An arginine on a strand of H protein was the most distinctive residue of this target site: it met the starting minibinder through its charge, through side-chain packing and through its backbone. Every binding label here rests on scoring the interfaces of predicted structures, so neither structures nor outcomes were measured.

Target sequence: MSTKFKTVITTAGAAKLAAATVPGGKKVNLSAMAVGDGNGKLPVPDAGQTKLVHEVWRHALNKVSVDNKNKNYIVAELVVPPEVGGFWMRELGLYDDAGTLIAVANMAESYKPALAEGSGRSQTCRMVIIVSSVASVELTIDTATVMATQDSRV

Starting binder: SSEEYAILDAAQEDLFEIVEEAFENGEPVSEDDLDRLAEKYGIRVEGSPPPAPNGKLLAFLYIIDSPQ

Structure prediction before any mutation:
């Protein structure tokens, strides 16, 4: 049913995640999520992307966690706080600390109002990356909470 | 809010069970199961198409709107 919207892992992201599963391999440190407005149109995520169609906002992740039971299940969370807005949300991108786009999604477009418009909404987005393989794979992900939360969460 | 986080956490647990079951059975993650999960919790779940068994990577986005 939901062929309109999807979340895909980029070719670059897949390569980095695979490399992180190799003993002695470089870890993947997820660090930020970016919002884009698709330059006025709902974009279709493409695995070959290296950036959003048109980024309008980016912020450090509010939380990165790895499931205790399944070490290959990674959750990245971004809160778009009430005071941030004035743009349409059409796409989301997940970036690592080297600036590589790891995953990209589109979504049902919605306008996020600016604080000056008299009311604000918070949106909490979780992007879940599951490194599924034929083996139980442990990924080492830096789970230190990144603090640059824009203003307090209520 | 703590209530919104409880919803997100519960949805995350259900998603992980759906994925684990699909992998155990050697089957793709069911879009119907994702739709039921979204309806159960009142959230949006935008997932990748289900991969073949022994698939590579899955990514899901789920969003809760908070009027705060």
């Amino acid at each position: 049913m939901s062929t309109k919207f999807k979340t895909v892992i980029t070719t670059a992201g897949a390569a980095k995640l695979a490399a992180a599963t190799v003993p002695g391999g470089k870890k993947v440190n997820l660090s930020a999520m970016a919002v884009g407005d698709g330059n006025g149109k709902l974009p279709v995520p493409d695995a070959g992307q290296t950036k959003l169609v048109h980024e309008v906002w980016r912020h450090a992740l509010n939380k990165v966690s790895v499931d205790n039971k399944n070490k290959n299940y990674i959750v990245a969370e971004l809160v778009v706080p009430p005071e941030v807005g004035g743009f349409w949300m059409r796409e989301l991108g997940l970036y690592d600390d080297a600036g590589t786009l790891i995953a990209v999604a589109n979504m049902a477009e919605s306008y996020k109002p600016a604080l000056a418009e008299g009311s604000g909404r918070s949106q909490t987005c979780r992007m879940v990356i599951i490194v599924s393989s034929v083996a139980s794979v442990e990924l080492t992900i830096d789970t230190a909470t990144v603090m640059a939360t824009q203003d307090s969460r209520v | 809010s703590s209530e919104e986080y409880a919803i997100l956490d519960a949805a995350q647990e259900d998603l992980f069970e759906i994925v684990e079951e699909a992998f155990e059975n050697g089957e793709p993650v069911s879009e119907d199961d994702l739709d039921r999960l979204a309806e159960k919790y009142g959230i949006r779940v935008e997932g990748s198409p289900p991969p073949a068994p022994n698939g590579k990577l899955l990514a899901f986005l789920y969003i809760i709107d908070s009027p705060q």

That arginine was the target's R126. The binder's second strand paired with the target strand carrying it, from T124 to I130. The binder's first helix lay alongside, with D9 salt-bridged to R126, while its first strand met target F5 and T7. Each mutant was compared with the baseline, the best design up to that point.

Swapping Q to R at position 12 made the design rank worse. In the binder's first helix, Q12 had rested against target V75 and hydrogen-bonded to R126. The new arginine could not be placed with confidence, so repulsion from R126 was only a plausible explanation.

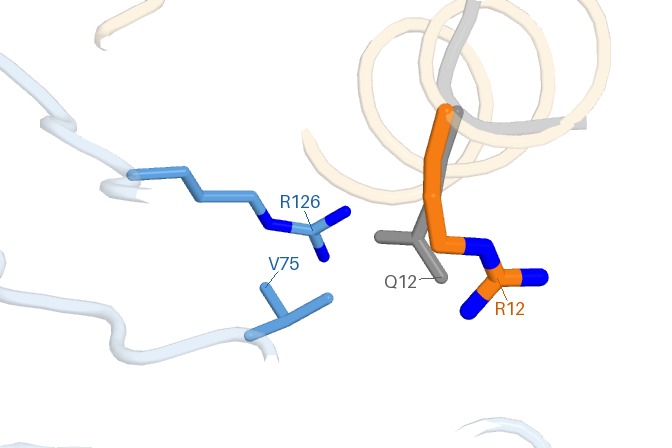
Q to R at position 12, with the old side chain gray, the new one orange, and target V75 and R126 blue. Dashes in these pictures mark polar contacts in a single prediction; the discussion ignores those that don't recur across predictions.

With E to Y at position 46, the modelled interface improved, and this mutant became the baseline. The first-strand residue kept its contact with target F5 and its backbone hydrogen bond to T7, while adding packing against K6 and M107 and a hydrogen bond to the A108 backbone. A broad ring with a polar tip probably suited this partly hydrophobic patch better than glutamate did.

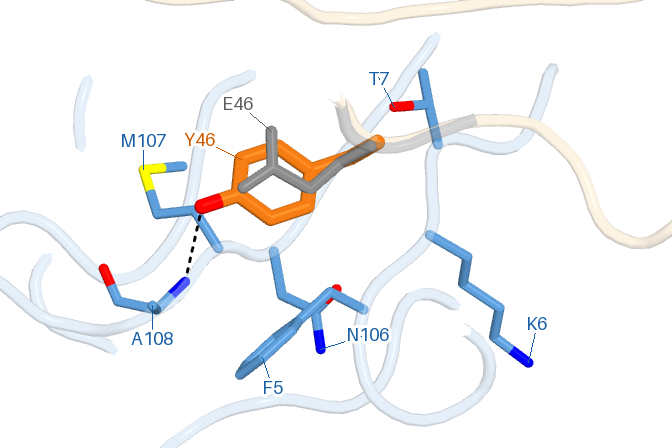
E to Y at position 46, with target F5, K6, T7, M107 and A108.

The I to S swap at position 63 left the ranking essentially unchanged and was not kept. Both residues contacted target C125 from the second strand. Binder L61 gained packing against target M107, perhaps offsetting the loss of binder D65's hydrogen bond to target Q123.

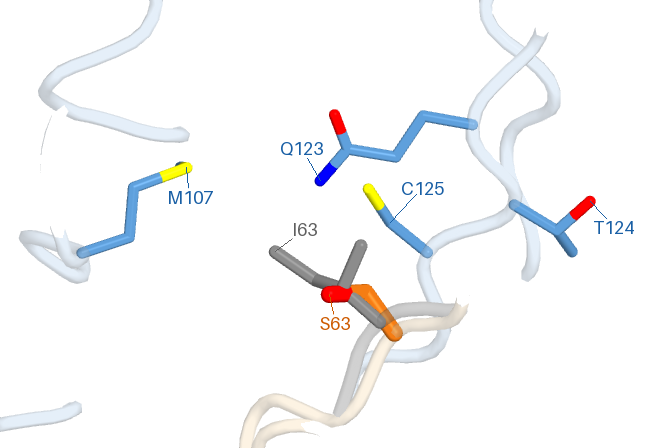
I to S at position 63, with target M107, Q123 and C125.

Next door, I to K at position 64 ranked better and was carried forward. Either residue made the same backbone hydrogen bond with target T124, so the contacts did not explain the gain.

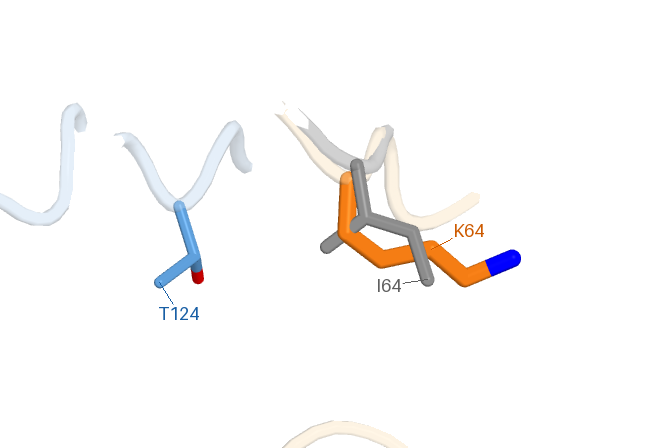
I to K at position 64, beside target T124.

A mutant with N to D at position 54 came out about level, and the baseline stood. Neither loop residue touched the target consistently, although binder L57 lost contact with target L17.

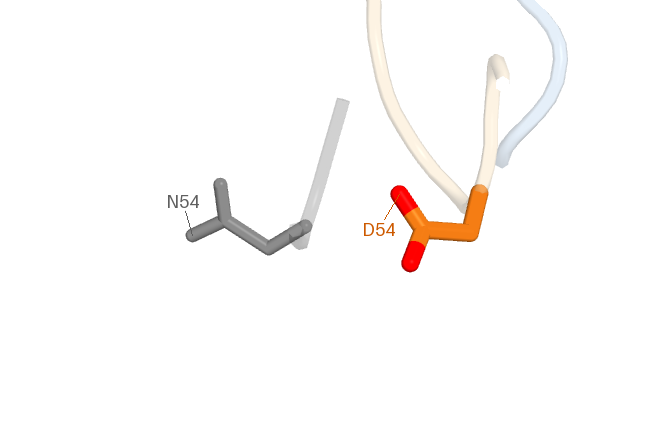
N to D at position 54, with the old binder overlaid on the new pose.

When A was swapped to D at position 59, the modelled interface deteriorated sharply. The second-strand alanine had nestled against target T7 and I9; aspartate only grazed T7, and binder Y46 lost its backbone hydrogen bond to that residue. A charge was probably hard to accommodate in a space suited to a methyl group.

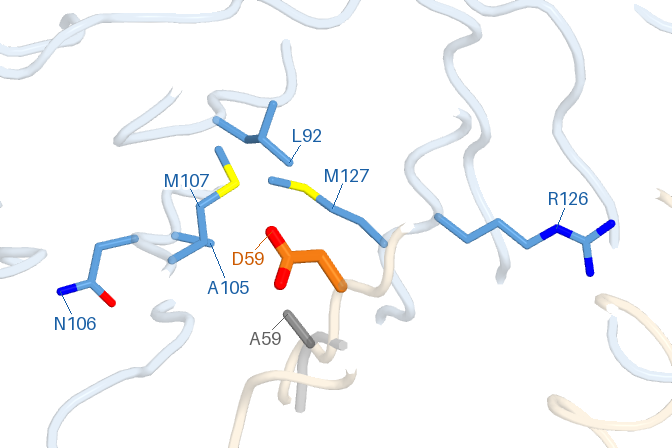
A to D at position 59, old binder overlaid on the new pose, with target L92, A105 and M127.

Together, F to V at position 16 and S to H at position 66 ranked worse. On the binder helix, F16 had spanned target D67, Y73 and V128, whereas valine reached only Y73. On the second strand, histidine added packing against target Q123 and T124 and a hydrogen bond to T124. Losing the ring may have outweighed those additions, but neither swap was tested alone.

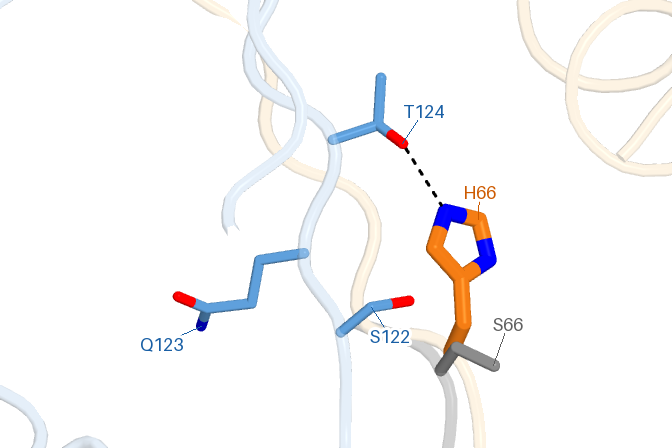
S to H at position 66, with target S122, Q123 and T124.

Pairing E to D at position 4 with L to F at position 58 improved the modelled interface, and both entered the baseline. Helix position 4 remained at the fringe of the target, and strand position 58 kept its backbone pairing with target I130. New packing appeared elsewhere: binder Y5, F60 and I63 met target T124, V128 and Q123, respectively. The benefit may have been indirect and could not be assigned to either swap.

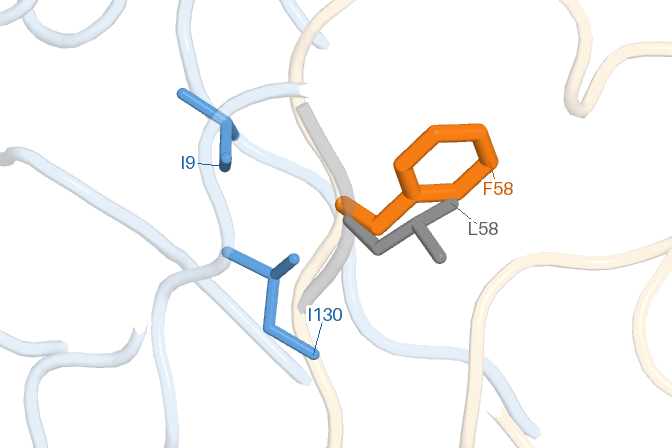
L to F at position 58, with target I9 and I130.

At the binder's ends, S to D at position 1 and Q to R at position 68 gave a mutant that ranked worse. Position 1 let go of target R153. Position 68 gave up packing against target P82 and backbone pairing with G120, merely brushing G120 and R121. Either loosened end could have been responsible.

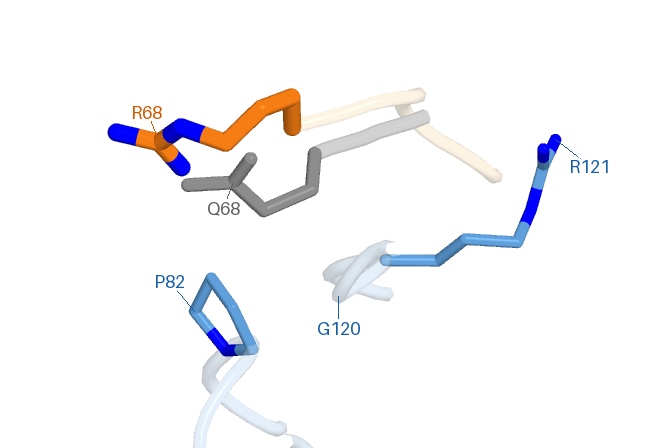
Q to R at position 68, with target P82, G120 and R121.

The mutant carrying F to M at position 16 and D to Q at position 65 ranked far worse. Methionine touched target Y73 and I130 but not D67, V75 or V128, and binder E20 lost its links to target K69 and N70. The strand's new glutamine gained contact with target R121 and a hydrogen bond to Q123. Suspicion again fell on the missing ring, though the pairing left this unproven.

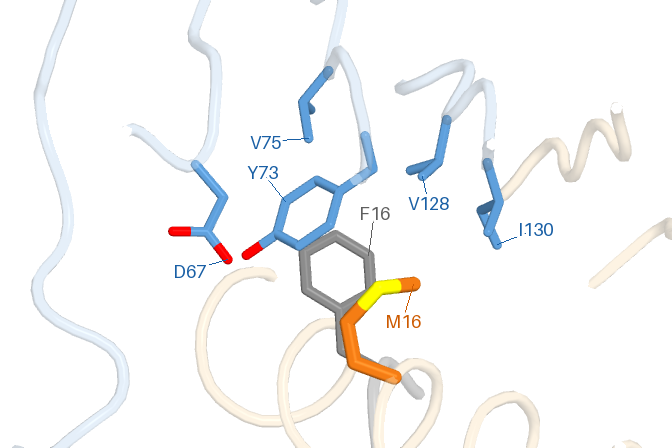
F to M at position 16, with target D67, Y73, V75, V128 and I130.

The modelled interface deteriorated with S to N at position 66. Asparagine preserved the backbone pairing with target S122 and added hydrogen bonds to S122 and T124. However, binder Y5, F60 and I63 lost their recently acquired packing, suggesting that local bonds came at the expense of the wider fit.

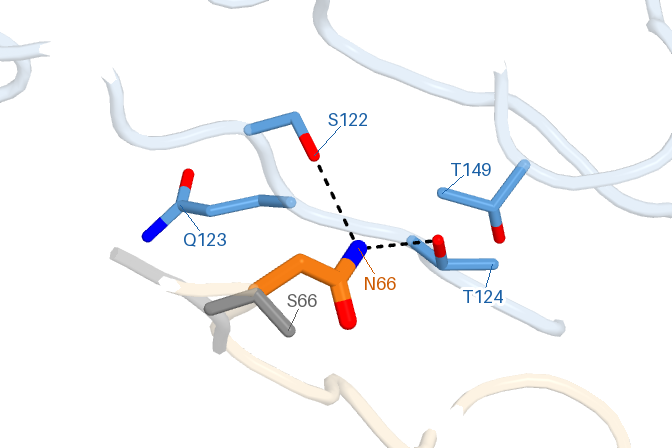
S to N at position 66, with target S122, Q123 and T124.

Swapping K to S at position 64 ranked far worse. The backbone bond to target T124 survived, but binder Y5 lost contact with T124, and binder Q68 came unpaired from target G120. Lysine thus outranked both isoleucine and serine, for reasons its own contacts did not reveal.

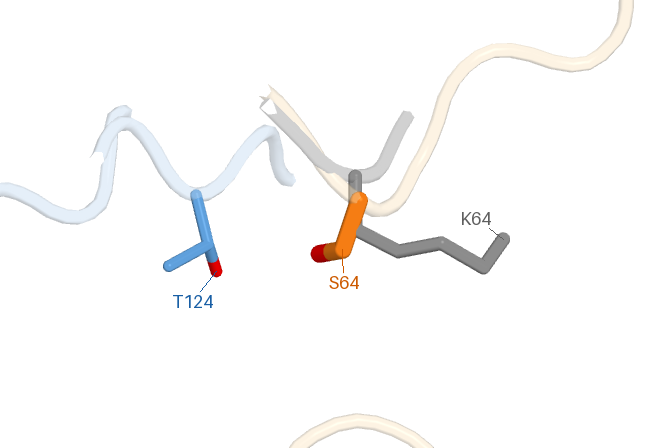
K to S at position 64, beside target T124.

With Y to A at position 5 and P to Q at position 50, the design ranked worse. The helix tyrosine had lain against target E77, T124 and R153, hydrogen-bonding to R153; alanine scarcely reached R126. In the loop, position 50 lost only a glancing contact with target M1. Tyrosine seemed the likelier loss, although removing proline could also have loosened the loop.

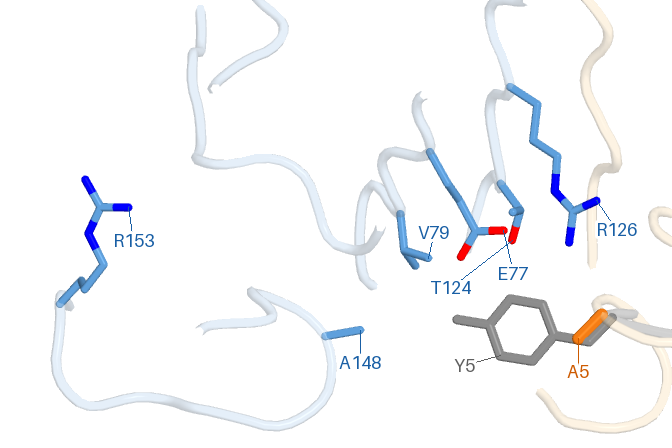
Y to A at position 5, with target E77, T124, R126 and R153.

After F to V at position 23 and A to R at position 59, the modelled interface deteriorated greatly. Valine lost the helix residue's contact with target I130. Arginine touched target T7, V8 and I9 and bonded to the T7 backbone, but backbone hydrogen bonds vanished from binder Y46 and G47 to T7, and from binder K56 to target S132. Its bulk may have pried the chains apart, though the valine's share was unknown.

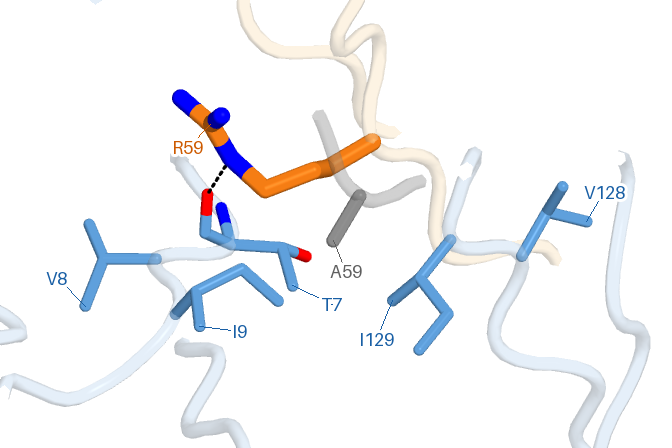
A to R at position 59, with target T7, V8 and I9.

On its own, F to Y at position 16 ranked far worse. Tyrosine retained target D67 and Y73 but lost V75 and V128, and the salt bridge from binder E20 to target K69 broke. The added hydroxyl probably fitted poorly beside the valines and displaced the ring.

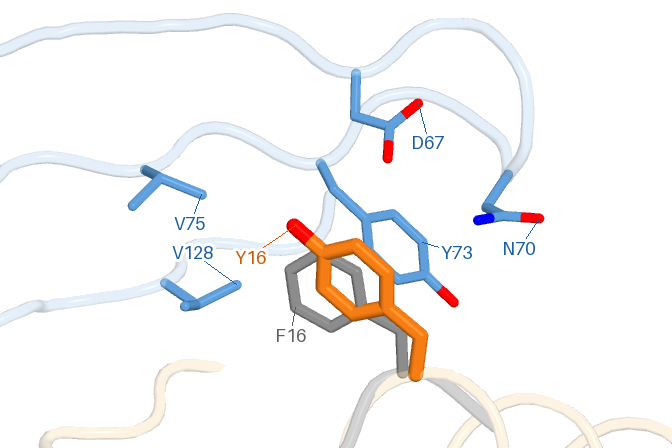
F to Y at position 16, with target D67, Y73, V75 and V128.

An F to L swap at position 60 caused the modelled interface to deteriorate. Leucine maintained the strand pairing with target V128 but lost the side-chain packing against V128 and I130, presumably because it covered less of that hydrophobic surface.

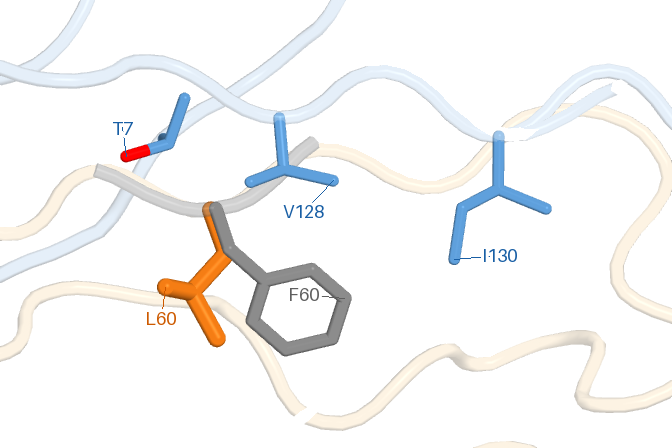
F to L at position 60, with target T7, V128 and I130.

The L to Q mutant at position 8 ranked far worse. From the binder helix, leucine had pressed against target T124 and R126. Glutamine stayed on T124 and hydrogen-bonded to its backbone but left R126, while binder Y5, L57 and F60 each lost some packing. A polar bond was apparently a poor substitute for nonpolar contact here.

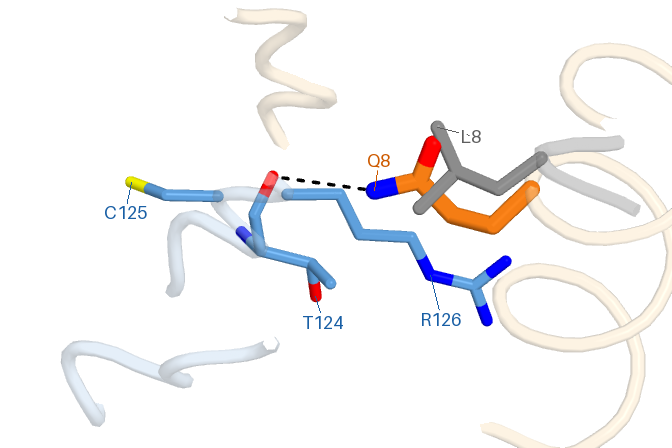
L to Q at position 8, with target T124, C125 and R126.

The best design overall combined E to D at position 4, E to Y at position 46, L to F at position 58 and I to K at position 64. It ranked far better than the start, and its interface was predicted with confidence.

Final binder: SSEDYAILDAAQEDLFEIVEEAFENGEPVSEDDLDRLAEKYGIRVYGSPPPAPNGKLFAFLYIKDSPQ

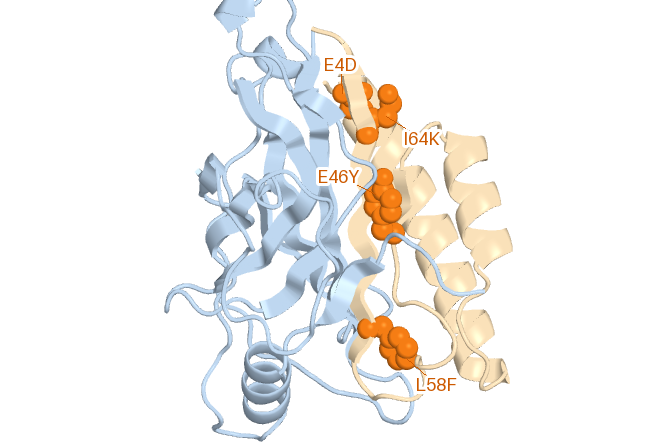
The final complex, with the target pale blue, the binder pale orange and the changed side chains as orange spheres.

Taken together, the predictions favored a binder strand paired along target S122 to I130, with a small alanine at position 59, phenylalanine at 60 and, without an evident contact explanation, lysine at 64. Tyrosine at 46 suited the target's F5 and M107 patch, while binder D4 and F58 were supported only as a pair. On the binder helix, they favored nonpolar L8 and neutral, polar Q12 beside target R126, phenylalanine at 16 over target Y73, V75 and V128, and probably tyrosine at 5. Positions 54 and 63 tolerated the swaps tried. The predictions argued against charge or bulk at 59, positive charge at 12, a hydroxyl on the ring at 16, and new hydrogen bonds bought at the cost of existing packing or backbone pairing.